Variants of a minibinder against a Burkholderiales DUF5666 protein

The target was a DUF5666 domain-containing protein from Burkholderiales, and the sequence used may represent a single domain of it. Its binding site lay mostly on strands, with contributions from loops and a helical stretch near the N-terminus.

Target sequence: MKRLLTTTLAAAALCGGLAWAHGDEKARHGGLVQMAGEVKFELVTKGDTVELYLDDHGQTMPTSKLSGKLTVLSGSSKSEAKLEPATGDKLVAKGVKLSKGDKVIALVTTEDKKTSSARFVIK

Starting minibinder, 93 residues: PSHAELFEEFYKDNEDKLSEEEKKAVKLIIRIIKANGGPGLGALIAIAKSVDEQTLNQLVIIALENYSKYSKVVDFILDVKDVLNELRRLKNQ

The predicted pose of the binder on its target:
């Protein structure tokens, strides 16, 4: 038996739930996902290369005018790597060695000088 | 040292690097931690509702310059940002 209020929530879950309620927080590229304000960051590790994808309200953000930095925190030590625009749709840092348990703070500065940042814990 | 004392030390050590807005934010963070009896969830929520996220981002940047000294300050501010993210998620449901 579906009541009107339950039916509204259930219908949204049923109709959109297959593609829906968790999709905007799920990885699109197999990485770690964290919100940085209204922007979804996805961190993807490929060997010693780290890629960062940015989604603003479901739209891939163009990266050509963005700047960024990864700060890697391993125990009490800190290292940094610059995030550089690549292919228009991601930022890339090379030469980044990550170990399980490291914290990575991704910082992105947009053209209007606003910053977005998120903390990731490496699995 | 307590989290309030760590933020007092951070303020004192970095006063010349802090903008006027950042100074106000650190003072408010200290006041909220003390008013809540410590750095627990109540303080985190109050700070998330009271301090602009751009200001929190800048405070993290400054504290990261000496992470070995300010690791607890960095972690606390990032915990505030985690709470802020959760508050936004609940608002959007």
């Amino acid at each position: 038996m579906k009541r009107l209020l339950t039916t509204t929530l259930a219908a949204a879950a049923l109709c959109g739930g297959l593609a829906w309620a968790h999709g905007d927080e799920k990885a699109r590229h197999g990485g770690l996902v964290q919100m940085a304000g209204e922007v979804k960051f996805e961190l993807v590790t490929k060997g010693d290369t780290v890629e960062l994808y940015l989604d603003d309200h479901g739209q891939t953000m163009p990266t050509s005018k963005l700047s960024g930095k990864l700060t890697v925190l391993s125990g009490s030590s800190k290292s940094e790597a610059k995030l550089e625009p690549a292919t228009g749709d991601k930022l890339v840092a090379k030469g980044v060695k990550l170990s399980k348990g490291d914290k990575v703070i991704a910082l992105v500065t947009t053209e209007d000088k606003k910053t977005s940042s998120a903390r990731f814990v490496i699995k | 040292p307590s989290h309030a004392e760590l933020f007092e030390e951070f303020y004192k050590d970095n006063e010349d690097k802090l903008s006027e807005e950042e100074k106000k934010a650190v003072k408010l963070i200290i006041r909220i931690i003390k008013a809540n009896g410590g750095p627990g969830l109540g303080a985190l929520i109050a700070i998330a509702k009271s301090v602009d996220e751009q200001t929190l981002n800048q405070l993290v940047i400054i504290a990261l310059e000496n992470y070995s000294k300010y690791s607890k300050v960095v972690d606390f501010i990032l915990d505030v940002k985690d709470v802020l993210n959760e508050l936004r998620r609940l608002k959007n449901q």

All structures, and all judgments of whether a change strengthened, weakened or maintained binding, came from computation rather than measurement. Each variant was made from the current lead, the best design up to that point, and compared with it. Changes always refer to binder residues.

The starting binder met the target with two helices. On helix 4, Gln54 and Asn57 hydrogen-bonded to target Thr115, while Ile61 and Leu64 covered a patch that included target Leu73, Ile105 and Leu107. Helix 5 added Tyr67 and Leu78 to that patch, bonded to the target backbone through Lys81 and Asn85, and set Asp75, Asp79 and Asp82 against target Arg119.

The first variant combined Y67R and R88D, both on helix 5, and ranked far lower than the start. Binder Tyr67 had rested on target Leu73, while binder Arg88 had only grazed target Gly37 and Glu38. The variant could not be placed reliably, so its contacts are unknown. Losing an aromatic ring beside a leucine, or bringing an acid near a glutamate, could each have been costly.

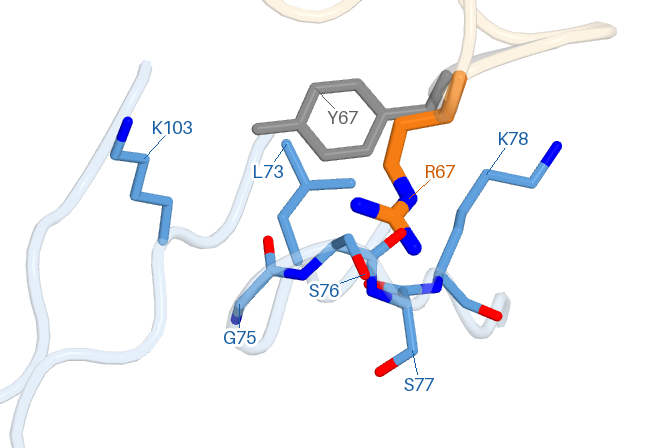
Y67R, with the variant laid onto the earlier pose near target Leu73, Ser76 and Lys78, showing the old side chain in gray, the new one in orange and target residues in blue. These views use one predicted model apiece and draw its polar contacts as dashes; the discussion ignores those that don't recur across predictions.

Q54H with R89H also gave a much poorer predicted binder. On helix 4, Gln54 had packed against target Lys114 and hydrogen-bonded to target Thr115, including its backbone, whereas His54 hardly reached Thr115. On helix 5, His89 gained packing with target His22 and a hydrogen bond to target Glu25, where the arginine had held no lasting contact. The pose shifted, and the new contacts apparently did not make up for those lost.

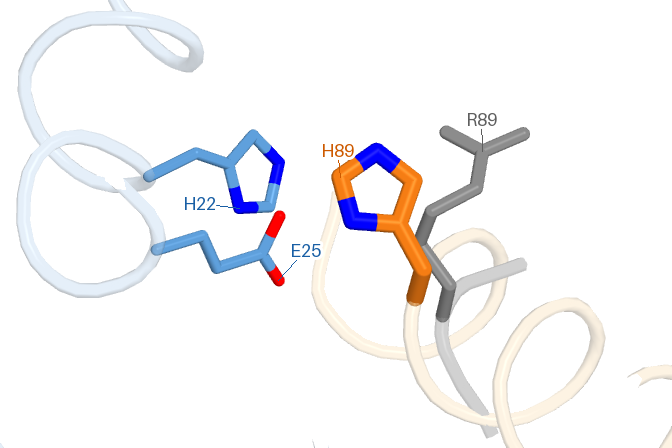
R89H beside target His22 and Glu25.

D79Y, a single change on helix 5, ranked far below the start. The salt bridge from binder Asp79 to target Arg119 gave way to tyrosine packing on the same arginine, and the binder moved. An aromatic ring can lie against an arginine but cannot balance its charge, which suggests that the acid mattered here.

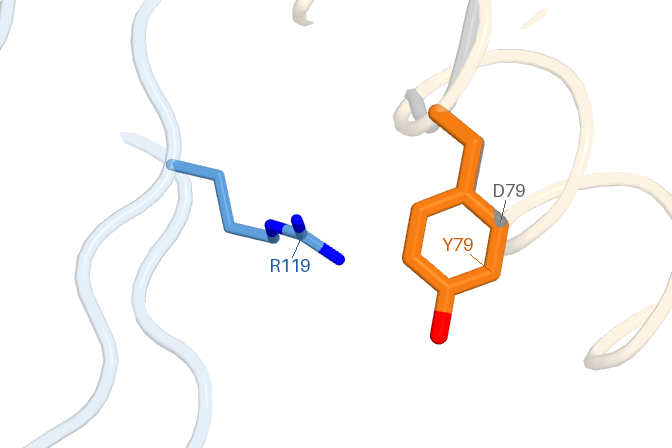
D79Y next to target Arg119, with the old binder laid onto the new pose.

Pairing Q54Y with S68L lowered the rank sharply. Binder Tyr54 still leaned on target Lys114 but made neither of the glutamine's hydrogen bonds to target Thr115. Position 68, on helix 5, only brushed target Ser76 as either serine or leucine. The pose shifted, and the missing hydrogen bonds seem the likelier cause of the drop, although the changes were not separated.

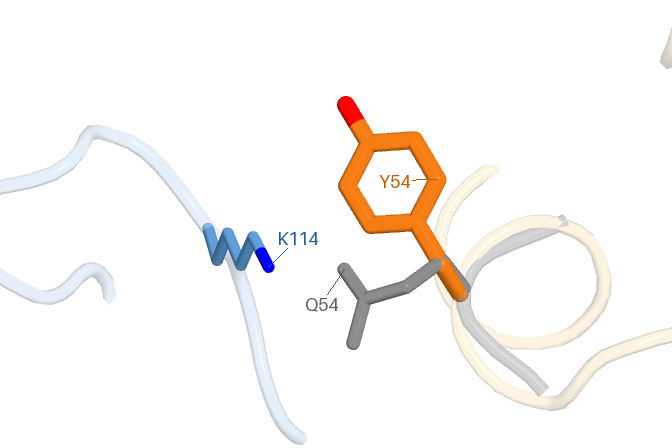
Q54Y and target Lys114, with the old binder superposed on the new pose.

The variant carrying E53F and Q54S, neighbours on helix 4, was a far poorer predicted binder. Phe53 settled against target Ala36 and Gly37, which the glutamate had scarcely touched, but Ser54 kept no steady hold on the target. Serine can form hydrogen bonds, yet it was probably too short to reach the glutamine's partners.

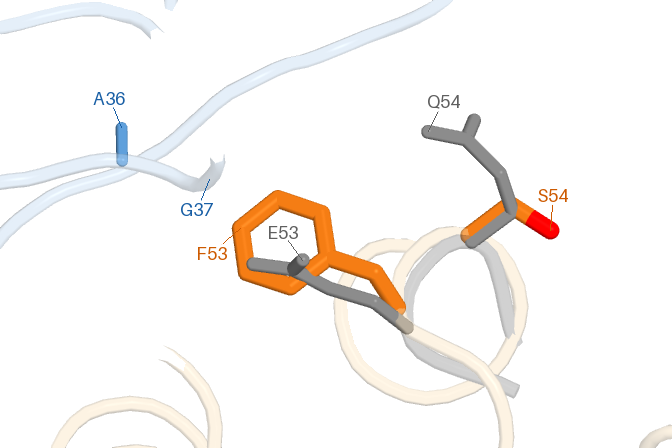
E53F and Q54S near target Ala36 and Gly37, with the old binder laid onto the new pose.

D82E left the rank about the same, so the start remained the current lead. Both aspartate and glutamate at this helix 5 position formed a salt bridge with target Arg119. The site seemed to tolerate an extra methylene when the charge was kept.

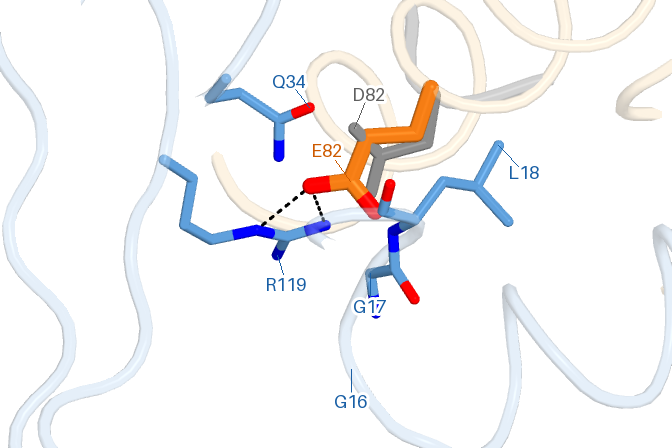
D82E among target Leu18, Gln34 and Arg119, with the old binder overlaid on the new pose.

Q54T together with D82V ranked far lower. Binder Thr54 lost the contacts with target Lys114 and Thr115, and binder Val82 packed against target Ala13 instead of pairing with Arg119. Both interface helices thus gave up polar contacts, and both received a beta-branched residue, which helices tend to disfavor. The loss could not be assigned to either change alone.

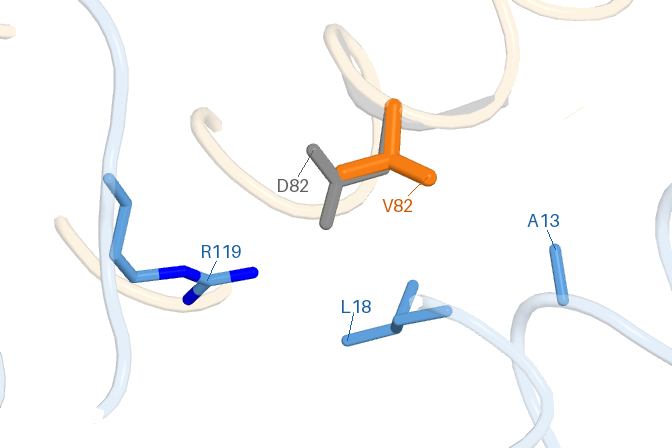
D82V with target Ala13, Leu18 and Arg119, the old binder laid onto the new pose.

Q58H together with D82E ranked higher and became the current lead, so both changes were carried forward. Binder Glu82 kept the salt bridge to target Arg119. On helix 4, Gln58 had lightly touched target Thr115, while His58 had no consistent contact. Since D82E alone had made no clear difference, the gain presumably came from His58 or from the combination, but the contacts did not explain it.

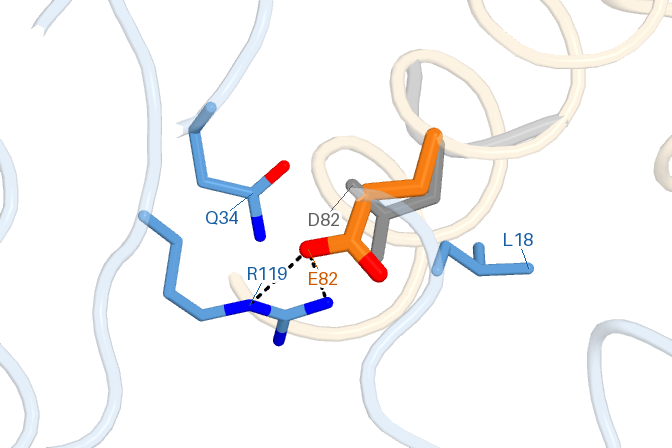
D82E near target Leu18, Gln34 and Arg119, with the old binder superposed on the new pose.

R89N was a poorer predicted binder than the new lead. In that lead, Arg89, near the end of helix 5, lay against target His22, whereas Asn89 only skimmed target His22 and Glu25. The shorter side chain may have lacked the reach to pack there.

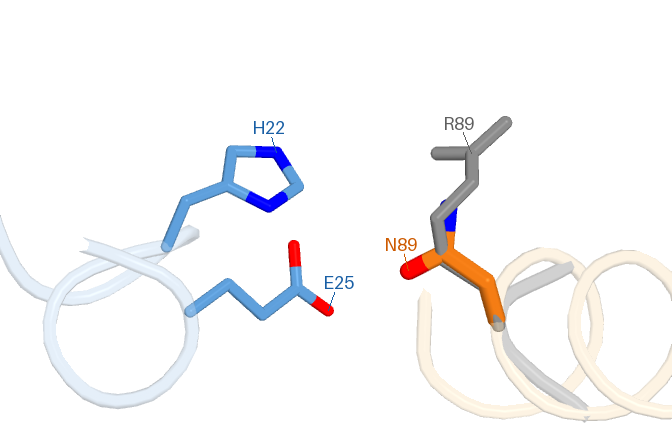
R89N by target His22 and Glu25, with the old binder laid onto the new pose.

I61H, on helix 4, ranked about level with the current lead and was not kept. The histidine preserved the isoleucine's packing on target Leu107 and also reached target Thr115. Binder Gln54 lost its hydrogen bonds to Thr115, binder Asn57 rearranged its contacts with that residue, and binder Tyr67 gained packing on target Lys78. These gains and losses may have roughly cancelled.

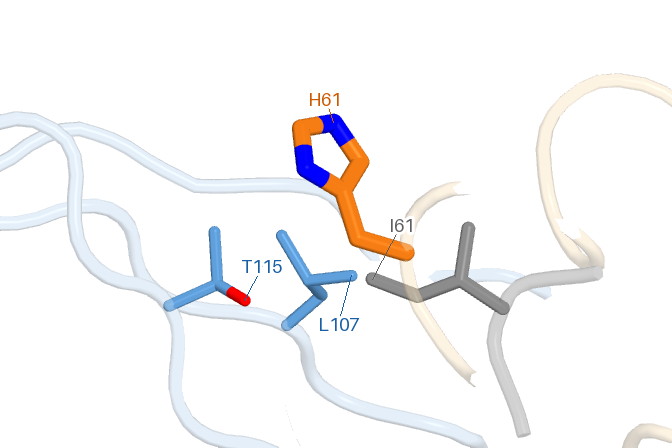
I61H against target Leu107 and Thr115.

With E82R the rank fell steeply. Binder Glu82 had been paired with target Arg119, and the variant yielded no trustworthy pose. The change put a positive charge where an acid had faced an arginine, so repulsion is a reasonable inference.

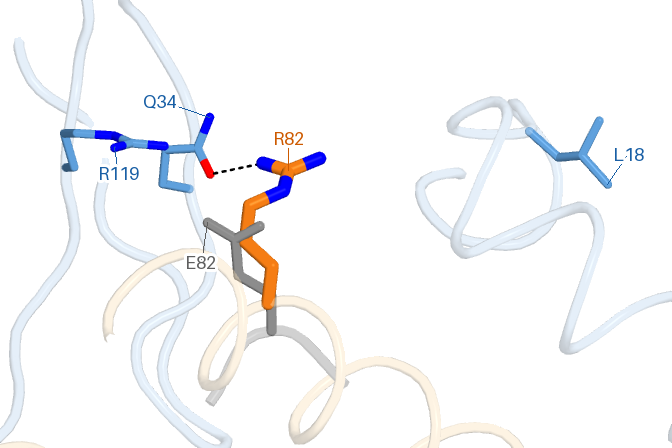
E82R with target Leu18, Gln34 and Arg119.

I61F plus L78W made a much poorer predicted binder. Phe61 packed against target Leu107 as the isoleucine had. On helix 5, Trp78 kept the leucine's partners, target Ile105 and Arg119, and spread onto Ser117 and Ala118. However, the pose shifted, and binder Gln54 and Asn57 lost hydrogen bonds to the strand bearing target Thr115 and Ser117. The added bulk may have pushed helix 4 out of alignment with that strand.

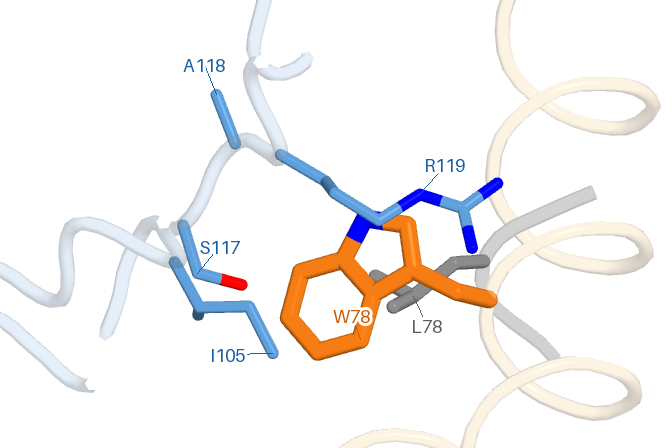
L78W alongside target Ile105, Ser117, Ala118 and Arg119.

V60L ranked higher and was carried forward into the current lead. Val60, on helix 4, had made no lasting target contact, while the longer leucine just reached target Ile105 and Ser117. Binder Lys81 gained packing on Ser117, though binder Glu53 lost a hydrogen bond to the backbone of target Gly37. Leucine may have filled a small gap, and it generally suits a helix better than valine.

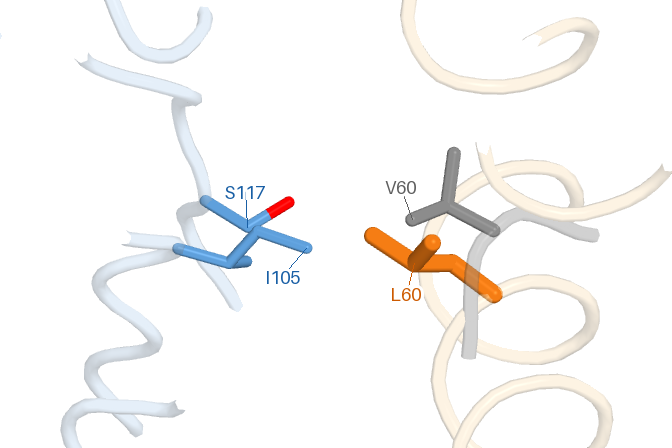
V60L near target Ile105 and Ser117.

V83A with L84A produced a better predicted binder, and both changes joined the current lead. Neither helix 5 position held a steady target contact before or after. Elsewhere, binder Glu53 regained its hydrogen bond to target Gly37 and packed against it, and binder Asn57 packed against target Thr115. The effect was probably indirect, perhaps because small, helix-favoring residues let the binder's helices settle differently.

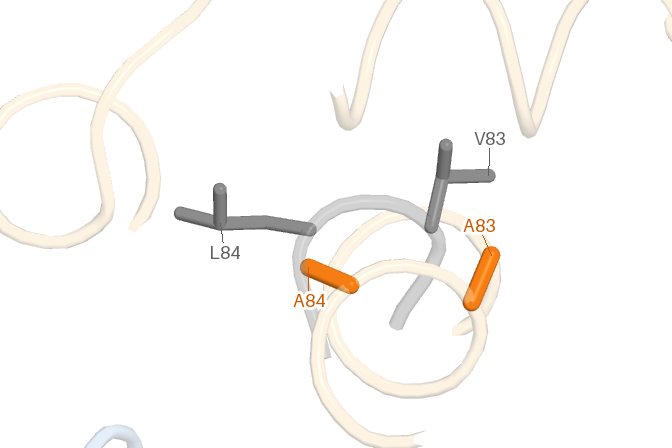
V83A and L84A, with no target residue close enough to be drawn.

V74A made little difference to the rank and was not adopted. Val74, on helix 5, had only grazed target Ile105. Alanine lost that touch, and binder Tyr67 stopped packing on target Lys78. Neither contact appeared to contribute much.

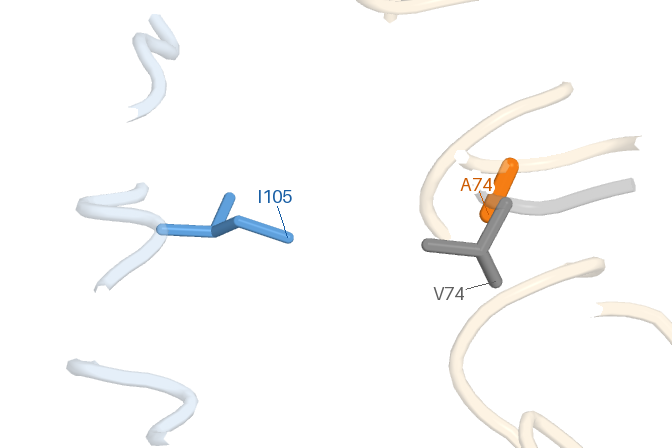
V74A beside target Ile105.

The rank also held steady with L90V, leaving the current lead in place. Near the binder's C-terminus, Leu90 had packed against Leu9 in the target's helical stretch, and the shorter valine hardly reached it. This hydrophobic contact seemed to be dispensable.

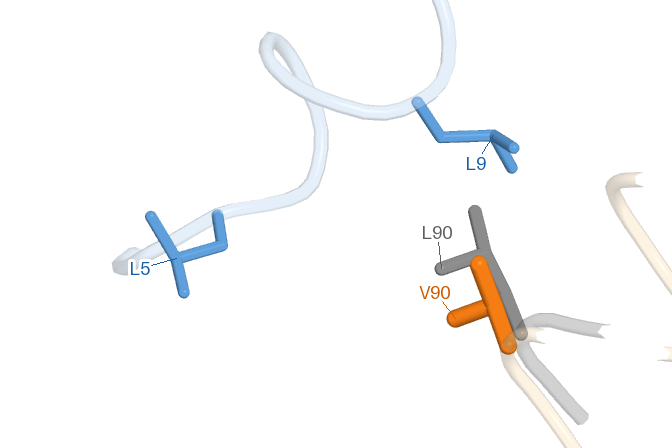
L90V next to target Leu5 and Leu9.

L64W ranked far below the current lead. Leu64, on helix 4, had packed on target Ile105 and hydrogen-bonded through its own backbone to target Lys78. Tryptophan kept both contacts, added packing on target Thr71 and Lys78, and hydrogen-bonded to Thr71. Yet the binder shifted, and its Glu53 and Lys81 lost their bonds to the backbone of target Gly37 and Ser117, respectively. The large ring apparently gained local contacts at the expense of the overall fit.

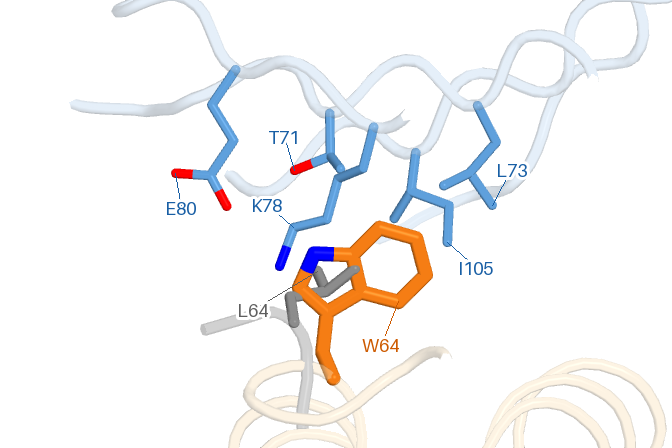
L64W among target Thr71, Leu73, Lys78, Glu80 and Ile105.

Combining D79I and R89K gave a far poorer predicted binder. Ile79 lost the salt bridge to target Arg119, and binder Asp75 lost its bridge to that arginine too. Binder Arg89, which in the current lead paired with target Asp24, became a lysine paired with target Glu25. Given the result for D79Y, removal of the acid is the likelier cause, though R89K was not tested alone.

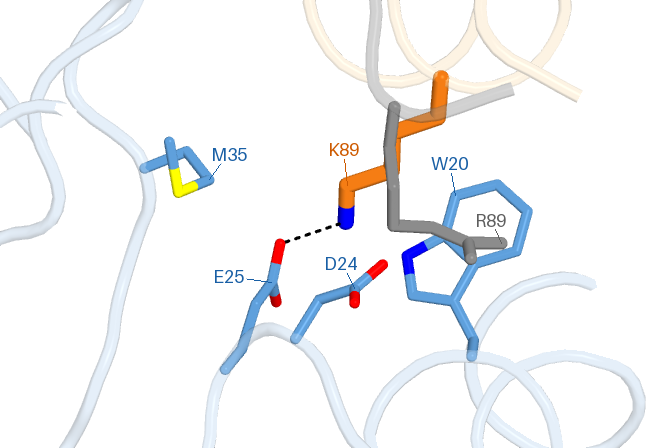
R89K with target Trp20, Asp24, Glu25 and Met35.

The variant with K49Q and E82R ranked much lower. Position 49, on helix 3, had no steady target contact with either side chain. Binder Arg82 made nothing to replace the glutamate's salt bridge to target Arg119, and binder Glu53 lost its hydrogen bond to target Gly37. E82R alone had caused a large drop in an earlier lead, so the charge reversal was probably enough to explain this one.

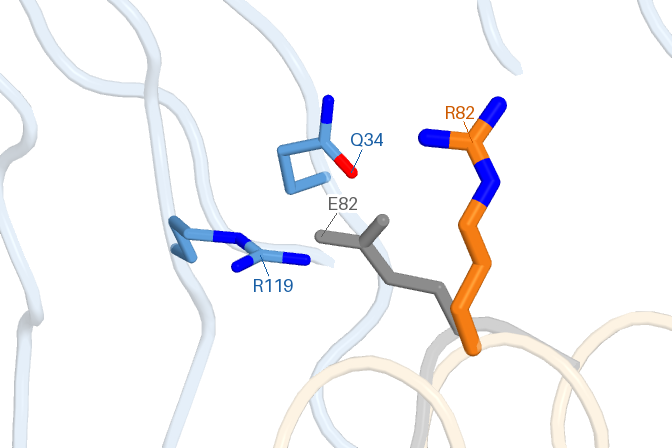
E82R near target Gln34 and Arg119.

The best design overall carried Q58H, V60L, D82E, V83A and L84A. It ranked far higher than the start, and its interface was predicted with confidence.

Final sequence: PSHAELFEEFYKDNEDKLSEEEKKAVKLIIRIIKANGGPGLGALIAIAKSVDEQTLNHLLIIALENYSKYSKVVDFILDVKEAANELRRLKNQ

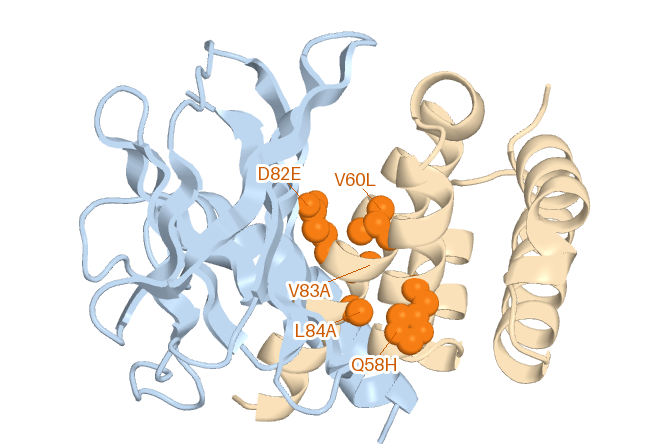
The whole final complex, with the target in pale blue, the binder in pale orange and the side chains that differ from the start as orange spheres.

Taken together, the predictions favored a binder that faced target Arg119 with a row of acids: Asp75, which also paired with target Lys103, Asp79, and aspartate or glutamate at 82. They also favored polar side chains long enough to hydrogen-bond along the target strand from Lys114 to Ser117, as binder Gln54, Asn57 and Lys81 did. Every variant that replaced Gln54 ranked far lower, although each carried a second change. Binder Glu53 and Asn85 added bonds to the backbone of target Gly37 and Met35, and arginine was preferred to asparagine at binder position 89.

Over target Leu73, Ile105 and Leu107, the predictions favored medium-sized hydrophobic residues at binder positions 60, 61, 64 and 78 together with Tyr67, and histidine was tolerated at 61. Away from the contact surface, they favored the alanine pair at 83 and 84, and His58 alongside Glu82. They disfavored neutral or positive replacements for the acids at 79 and 82, and variants with tryptophan at 64 or 78, whose extra contacts came with a shifted pose and lost hydrogen bonds elsewhere.